Client: The target is DNA-damage-inducible protein D from Eubacteriales, possibly just one domain of it.

Target sequence: MGLYGGMTVEDIHKNKELAVNQKILDFMGSTELIANLFRISQTEEKLKRDHVTGAEKATSTHFTVGREVREAIKRVGGTMPEDLPTPERGISEIEKEQLKKLKNRQKPLMLDE

My starting minibinder, 63 residues long: MSEAQKREIDRAFVRAVRRTARERGDEEMERLADRAMRYVDAGDERRYIEAARELMARIMALQ

The predicted pose of the binder on its target:
């Protein structure tokens, strides 16, 4: 993933020290979460603007936009996403079930598990 | 990263999401982003992350 400097979903999962059944999205702090949200929304606008089709090109666009967001964080002296704290128990059961319900309806964008 | 620096970064991202909501005409997303902004400014981290998670849930539901 470009936002994480080329780390894979597996790399991020291991870096957060999560159990097999724990999801990366469930264990993000506020800054990490909002940065990913920004990446996703900006990538969607770029896909529309550039008329991108196909899963492979969409994945590449997410990588490119993520890399640009990472560079912006660097320029202002921010902490890289992989170096941000991982919450011990970041999600209430209700919020976690809501996120799980959303994932079951749609494939998670750029957070390949 | 300092608390002031984190607040500036968070504010910038929330502002960008709010702009996207306005361009889409998504009033609920804009309302959630406005709430997130207020909690960032107040230093209310718990309510800020709650608002950010609601924004993520909305974006994922629209996919």
């Amino acid at each position: 993933m470009g936002l994480y400097g080329g780390m894979t979903v597996e790399d991020i999962h291991k870096n957060k020290e999560l159990a097999v059944n724990q999801k990366i999205l469930d264990f993000m702090g506020s800054t990490e979460l909002i940065a990913n949200l920004f990446r996703i929304s900006q990538t969607e606008e770029k896909l529309k603007r550039d008329h991108v089709t196909g899963a492979e090109k969409a994945t590449s666009t997410h990588f490119t936009v993520g890399r640009e967001v990472r560079e912006a964080i660097k320029r202002v002296g921010g902490t890289m996403p992989e170096d941000l704290p991982t919450p011990e128990r970041g999600i209430s059961e209700i919020e976690k079930e809501q996120l799980k319900k959303l994932k079951n309806r749609q494939k998670p964008l750029m957070l390949d598990e | 990263m300092s608390e002031a620096q984190k607040r500036e970064i968070d504010r910038a991202f929330v502002r960008a999401v709010r702009r996207t909501a306005r361009e889409r005409g998504d009033e609920e997303m804009e309302r959630l982003a406005d709430r997130a902004m207020r909690y960032v400014d107040a230093g209310d981290e718990r309510r800020y992350i709650e608002a950010a998670r609601e924004l993520m849930a909305r974006i994922m539901a629209l996919q």

Where does it sit?

Consultant: Its first and third helices lie against a mostly helical site, centered on the target's Ser30 to Glu45 and extending to Val76 and Ile91. The structures and binding outcomes here are all computed predictions, not measured results. Each variant edits the working design, the best binder so far.

Client: What does D10N do?

Consultant: Binder Asp10 hydrogen-bonds to target Thr31 and rests against it. The edit is disfavored by the calculation. No reliable pose emerges, so any role for the lost charge is uncertain.

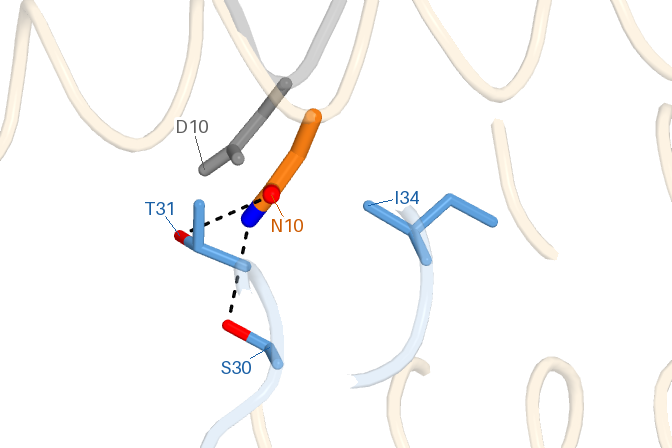
D10N beside target Ser30, Thr31 and Ile34, with the old side chain gray, the new one orange and target residues blue. Only one of the repeated predictions is pictured each time, with dashes for its possible hydrogen bonds; the text counts only contacts that most of the models share.

Client: And T20M with M56I?

Consultant: Binder Thr20 hydrogen-bonds to target Gln42, while binder Met56 lies against target Leu33, Leu37 and Ile40. The pair comes out behind in the prediction. The binder's placement is uncertain, and neither edit can be blamed alone.

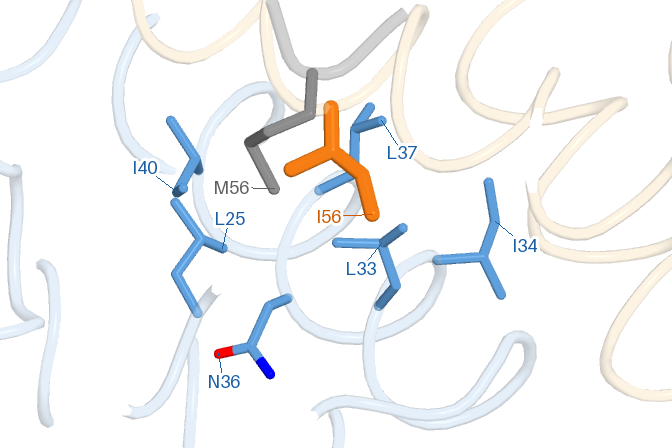
M56I, overlaid on the working design's pose, near target Leu33, Leu37 and Ile40.

Client: How about K6R?

Consultant: Binder Lys6 hydrogen-bonds to target Ser30 and Thr31. Arginine is predicted to destabilize the complex. There is no dependable pose, but its broader tip may fit those hydroxyls less well.

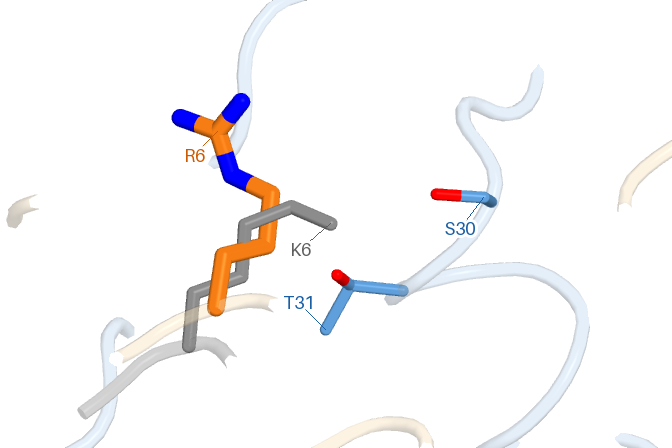
K6R with target Ser30 and Thr31.

Client: What about A52M?

Consultant: Binder Ala52 only grazes target Leu33, Ile34 and Leu37. The calculation disfavors methionine and cannot place the binder with confidence. Perhaps the gap is too small for a long side chain.

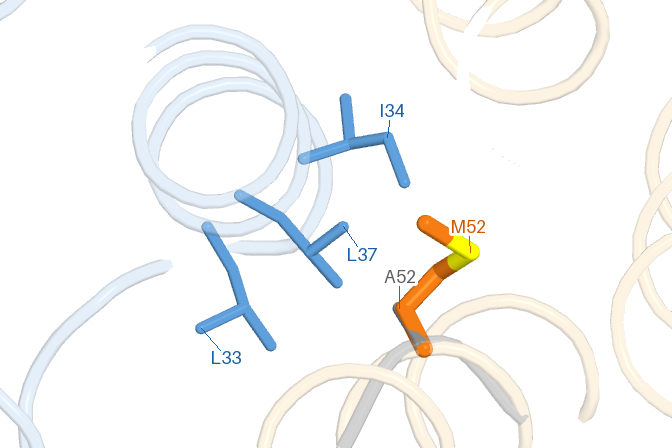
A52M, overlaid on the working design's pose, near target Leu33, Ile34 and Leu37.

Client: And M56F?

Consultant: This puts a ring where binder Met56 meets target Leu33, Leu37 and Ile40. It comes out behind in the prediction, with no settled pose. A rigid ring may follow that surface less well than flexible methionine.

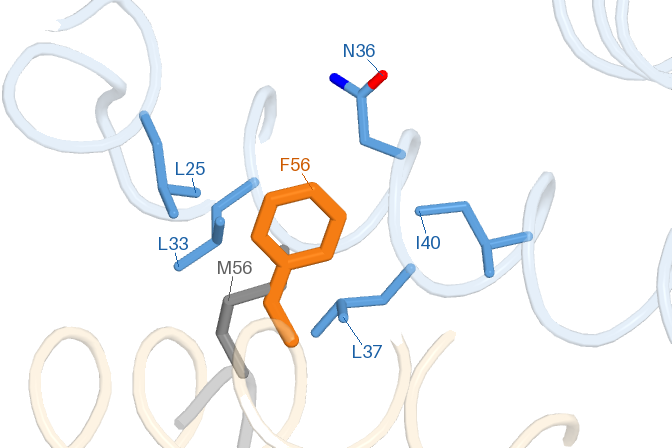
M56F among target Leu33, Asn36, Leu37 and Ile40.

Client: What happens with I9V?

Consultant: Binder Ile9 leans on target Val76. Shortening it is predicted to destabilize the complex. The pose is doubtful, though valine plausibly falls short of that partner.

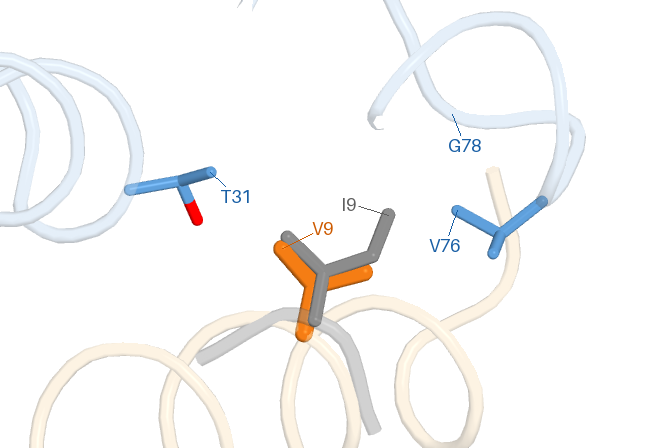
I9V near target Thr31, Val76 and Gly78.

Client: What about M56L?

Consultant: Leucine keeps the nonpolar character with which binder Met56 meets target Leu33, Leu37 and Ile40. The variant is disfavored by the calculation and has no trustworthy pose. Shape may therefore matter here as well as hydrophobicity.

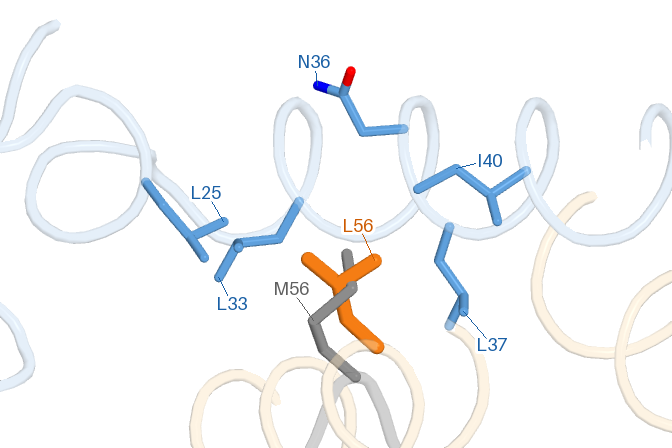
M56L facing target Leu33, Leu37 and Ile40.

Client: And F13I?

Consultant: Binder Phe13 nestles among target Ile34, Ala35, Phe38, Val69 and Ile73. Isoleucine comes out behind in the prediction. Its placement is unresolved, but it probably cannot fill this nonpolar pocket as the ring does.

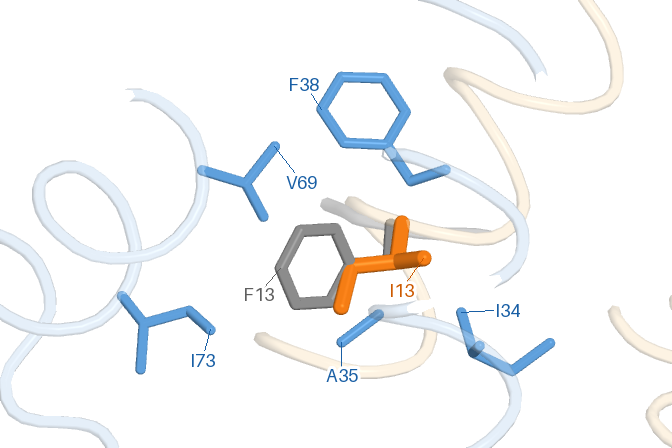
F13I amid target Ile34, Ala35, Phe38, Val69 and Ile73.

Client: How do Y48M and I49V fare together?

Consultant: Binder Tyr48 touches target Ser30, and binder Ile49 touches target Gly29 and Ser30. The pair is favored by the calculation, and both edits enter the working design. Met48 keeps the Ser30 contact, while Val49 meets target Ser30, Leu33 and Ile91. Binder Asp10 also gains target Ile34, and binder Glu45 adds a hydrogen bond to the target's Ser30 backbone. Slimmer side chains may let the helix settle closer, though the credit cannot be divided.

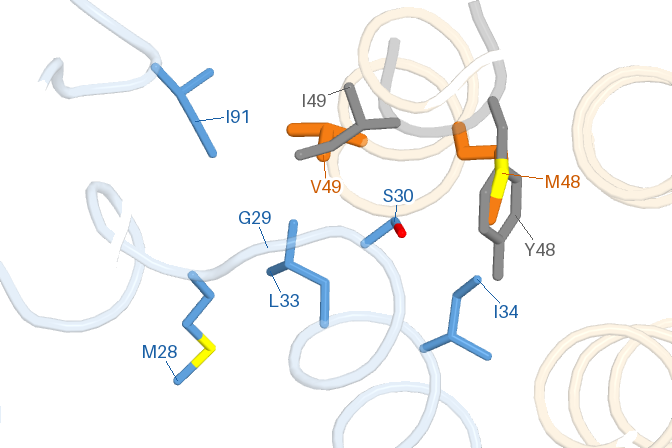
Y48M and I49V around target Gly29, Ser30, Leu33 and Ile91.

Client: What about F13Y with R53H?

Consultant: Binder Phe13 fills the pocket by target Phe38. Binder Arg53 now forms salt bridges with target Asp26 and Glu95 and touches Ile91. These edits are predicted to destabilize the complex greatly, leaving no credible pose. A hydroxyl in a nonpolar pocket could be responsible, as could a shorter, mostly neutral histidine.

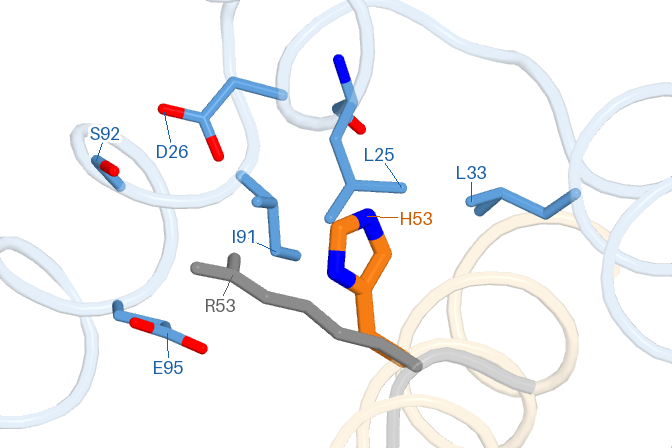
R53H near target Asp26, Ile91 and Glu95.

Client: And E45T with Q63H?

Consultant: Binder Glu45 hydrogen-bonds to the side chain and backbone of target Ser30, and binder Gln63 touches target Glu44. This variant comes out far behind in the prediction. Threonine may be too short for those bonds, but with paired edits and no reliable pose, that is conjecture.

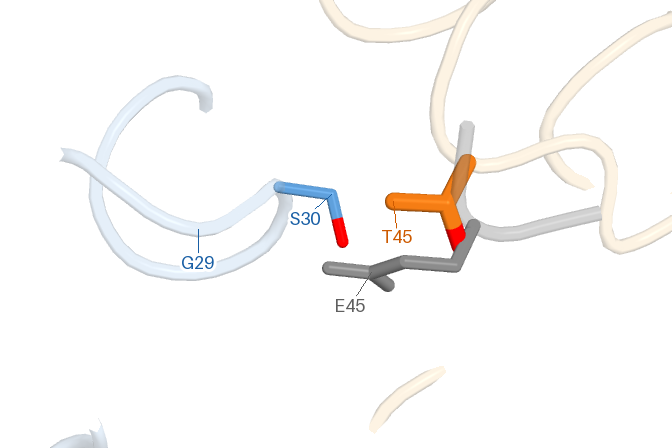
E45T beside target Gly29 and Ser30.

Client: What does I59K do?

Consultant: Binder Ile59 rests on target Ser41. Lysine is strongly favored by the calculation and joins the working design. It keeps that contact and forms a salt bridge with target Glu44. Elsewhere, the backbone of binder Met1 hydrogen-bonds to target Thr79, and binder Ala52 meets target Leu33. Lysine likely suits this spot because its carbon chain can pack while its charged tip reaches the acid.

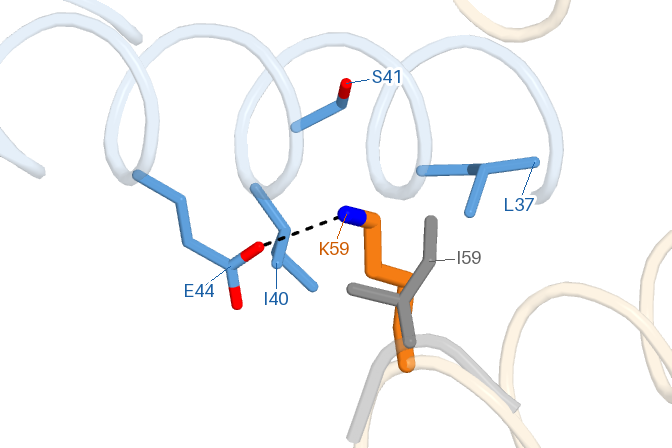
I59K with target Leu37, Ile40, Ser41 and Glu44.

Client: What about D10N on this working design?

Consultant: Binder Asp10 now touches target Ile34 besides hydrogen-bonding to Thr31. The prediction is essentially unchanged, so Asp10 stays. Asparagine keeps those contacts, although binder Lys6 loses its hydrogen bonds to target Ser30 and Thr31. The charge seems dispensable here, and the earlier setback suggests its value depends on the rest of the interface.

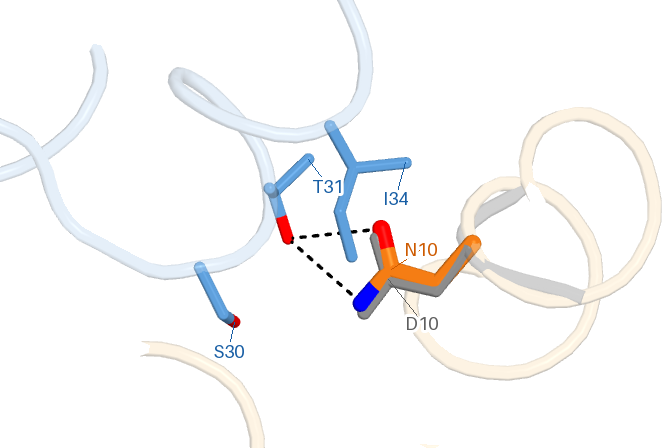
D10N with target Ser30, Thr31 and Ile34.

Client: How about Q5E and R53K?

Consultant: Binder Gln5 hydrogen-bonds to the target backbone at Val76 and Gly77. Binder Arg53 bonds to the target's Leu25 backbone, pairs with Asp26 and touches Leu33 and Ile91. The calculation heavily disfavors the pair. Glu5 makes no lasting contact, Lys53 keeps everything except the Leu25 bond, and binder Met1 loses its bond to target Thr79. Lost backbone bonds may explain it: glutamate cannot donate to a carbonyl, and lysine has fewer donor groups than arginine. Either edit could dominate.

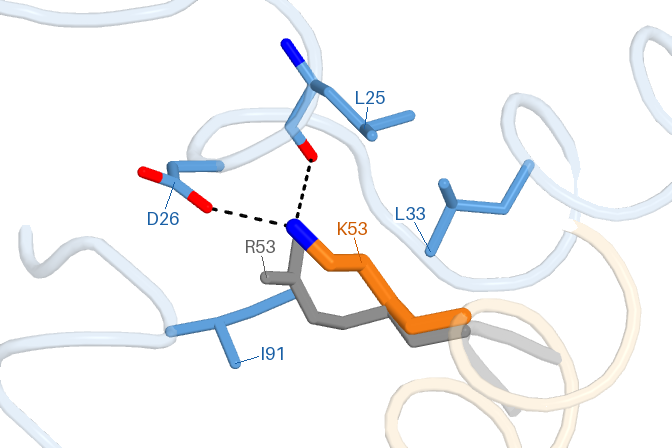
R53K near target Leu25, Asp26, Leu33 and Ile91.

Client: And M56I by itself?

Consultant: Binder Met56 currently lies along target Asn36, Leu37 and Ile40. Isoleucine is predicted to destabilize the complex. It touches target Leu33 and Leu37 but misses Asn36 and Ile40, and the bond from binder Met1 to target Thr79 disappears. With leucine and phenylalanine also behind, methionine's unbranched reach seems to be what fits.

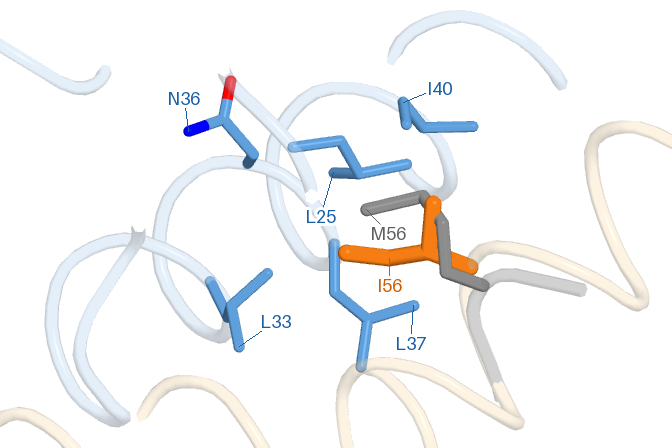
M56I among target Leu33, Asn36, Leu37 and Ile40.

Client: What about I9V with R24Y?

Consultant: Binder Ile9 contacts target Val76, while binder Arg24 forms a salt bridge with target Glu45, near the like charge of target Lys48. The variant falls far behind in the prediction. Val9 scarcely reaches Val76, and Tyr24 rests on Lys48 with no salt bridge. Binder Met1 and Arg53 also lose their hydrogen bonds to target Thr79 and Leu25. Both edits may contribute, although only I9V has been disfavored alone.

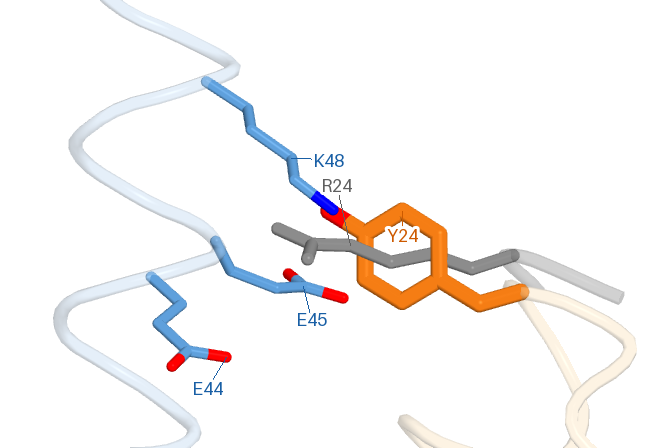
R24Y near target Glu44, Glu45 and Lys48.

Client: And T20Q?

Consultant: Binder Thr20 now just touches target Glu45. Glutamine is predicted to stabilize the complex and is carried forward. It hydrogen-bonds to target Ser41, including its backbone, and to target Glu44 and Glu45, while binder Lys59 shifts from target Ser41 to Ile40. The longer amide side chain probably reaches polar partners that threonine cannot, offering bonds that methionine could not.

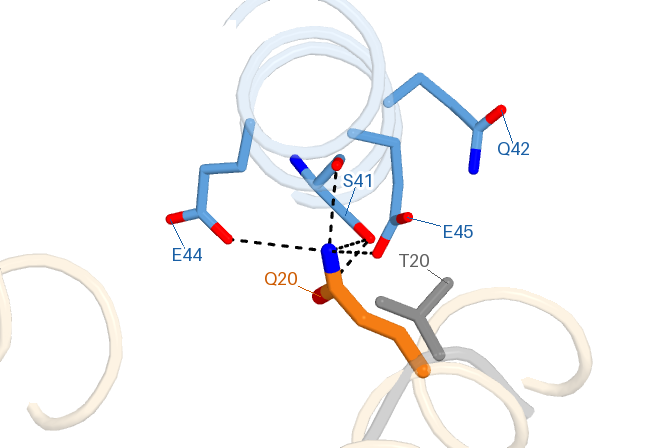
T20Q with target Ser41, Gln42, Glu44 and Glu45.

Client: Which design is best overall?

Consultant: The one carrying T20Q, Y48M, I49V and I59K. It comes out far ahead of the start in the prediction, with a confidently modelled interface.

Final sequence: MSEAQKREIDRAFVRAVRRQARERGDEEMERLADRAMRYVDAGDERRMVEAARELMARKMALQ

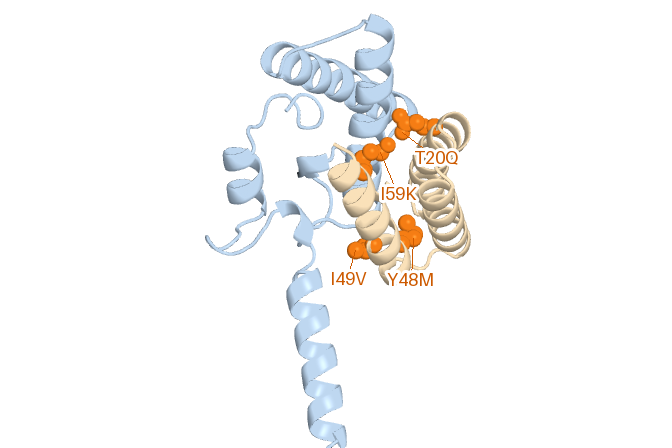
The final complex, with the target pale blue, the binder pale orange and side chains that differ from the start as orange spheres.

Client: So what does this target want from a binder?

Consultant: The predictions favor a closely fitted nonpolar core: binder Phe13 in the pocket around target Phe38, Ile9 reaching target Val76, and flexible Met56 along target Leu37 and Ile40. They favor a small residue at binder position 52 and, as a pair, Met48 and Val49 by target Ser30.

Around that core, they favor long polar side chains, especially binder Lys59 and Gln20 at the patch formed by target Ser41, Glu44 and Glu45. Binder Lys6 and an aspartate at position 10, or asparagine in the improved design, suit the region of target Thr31. Binder Gln5, Arg24, Glu45 and Arg53 look worth keeping, though they are tested only in paired edits, and Gln5 makes no steady contact in the final model.

The predictions argue against shrinking binder positions 9 and 13, enlarging 52, putting a branched or aromatic residue at 56, or swapping Lys6 for arginine. Giving up hydrogen bonds to the target's backbone also looks risky.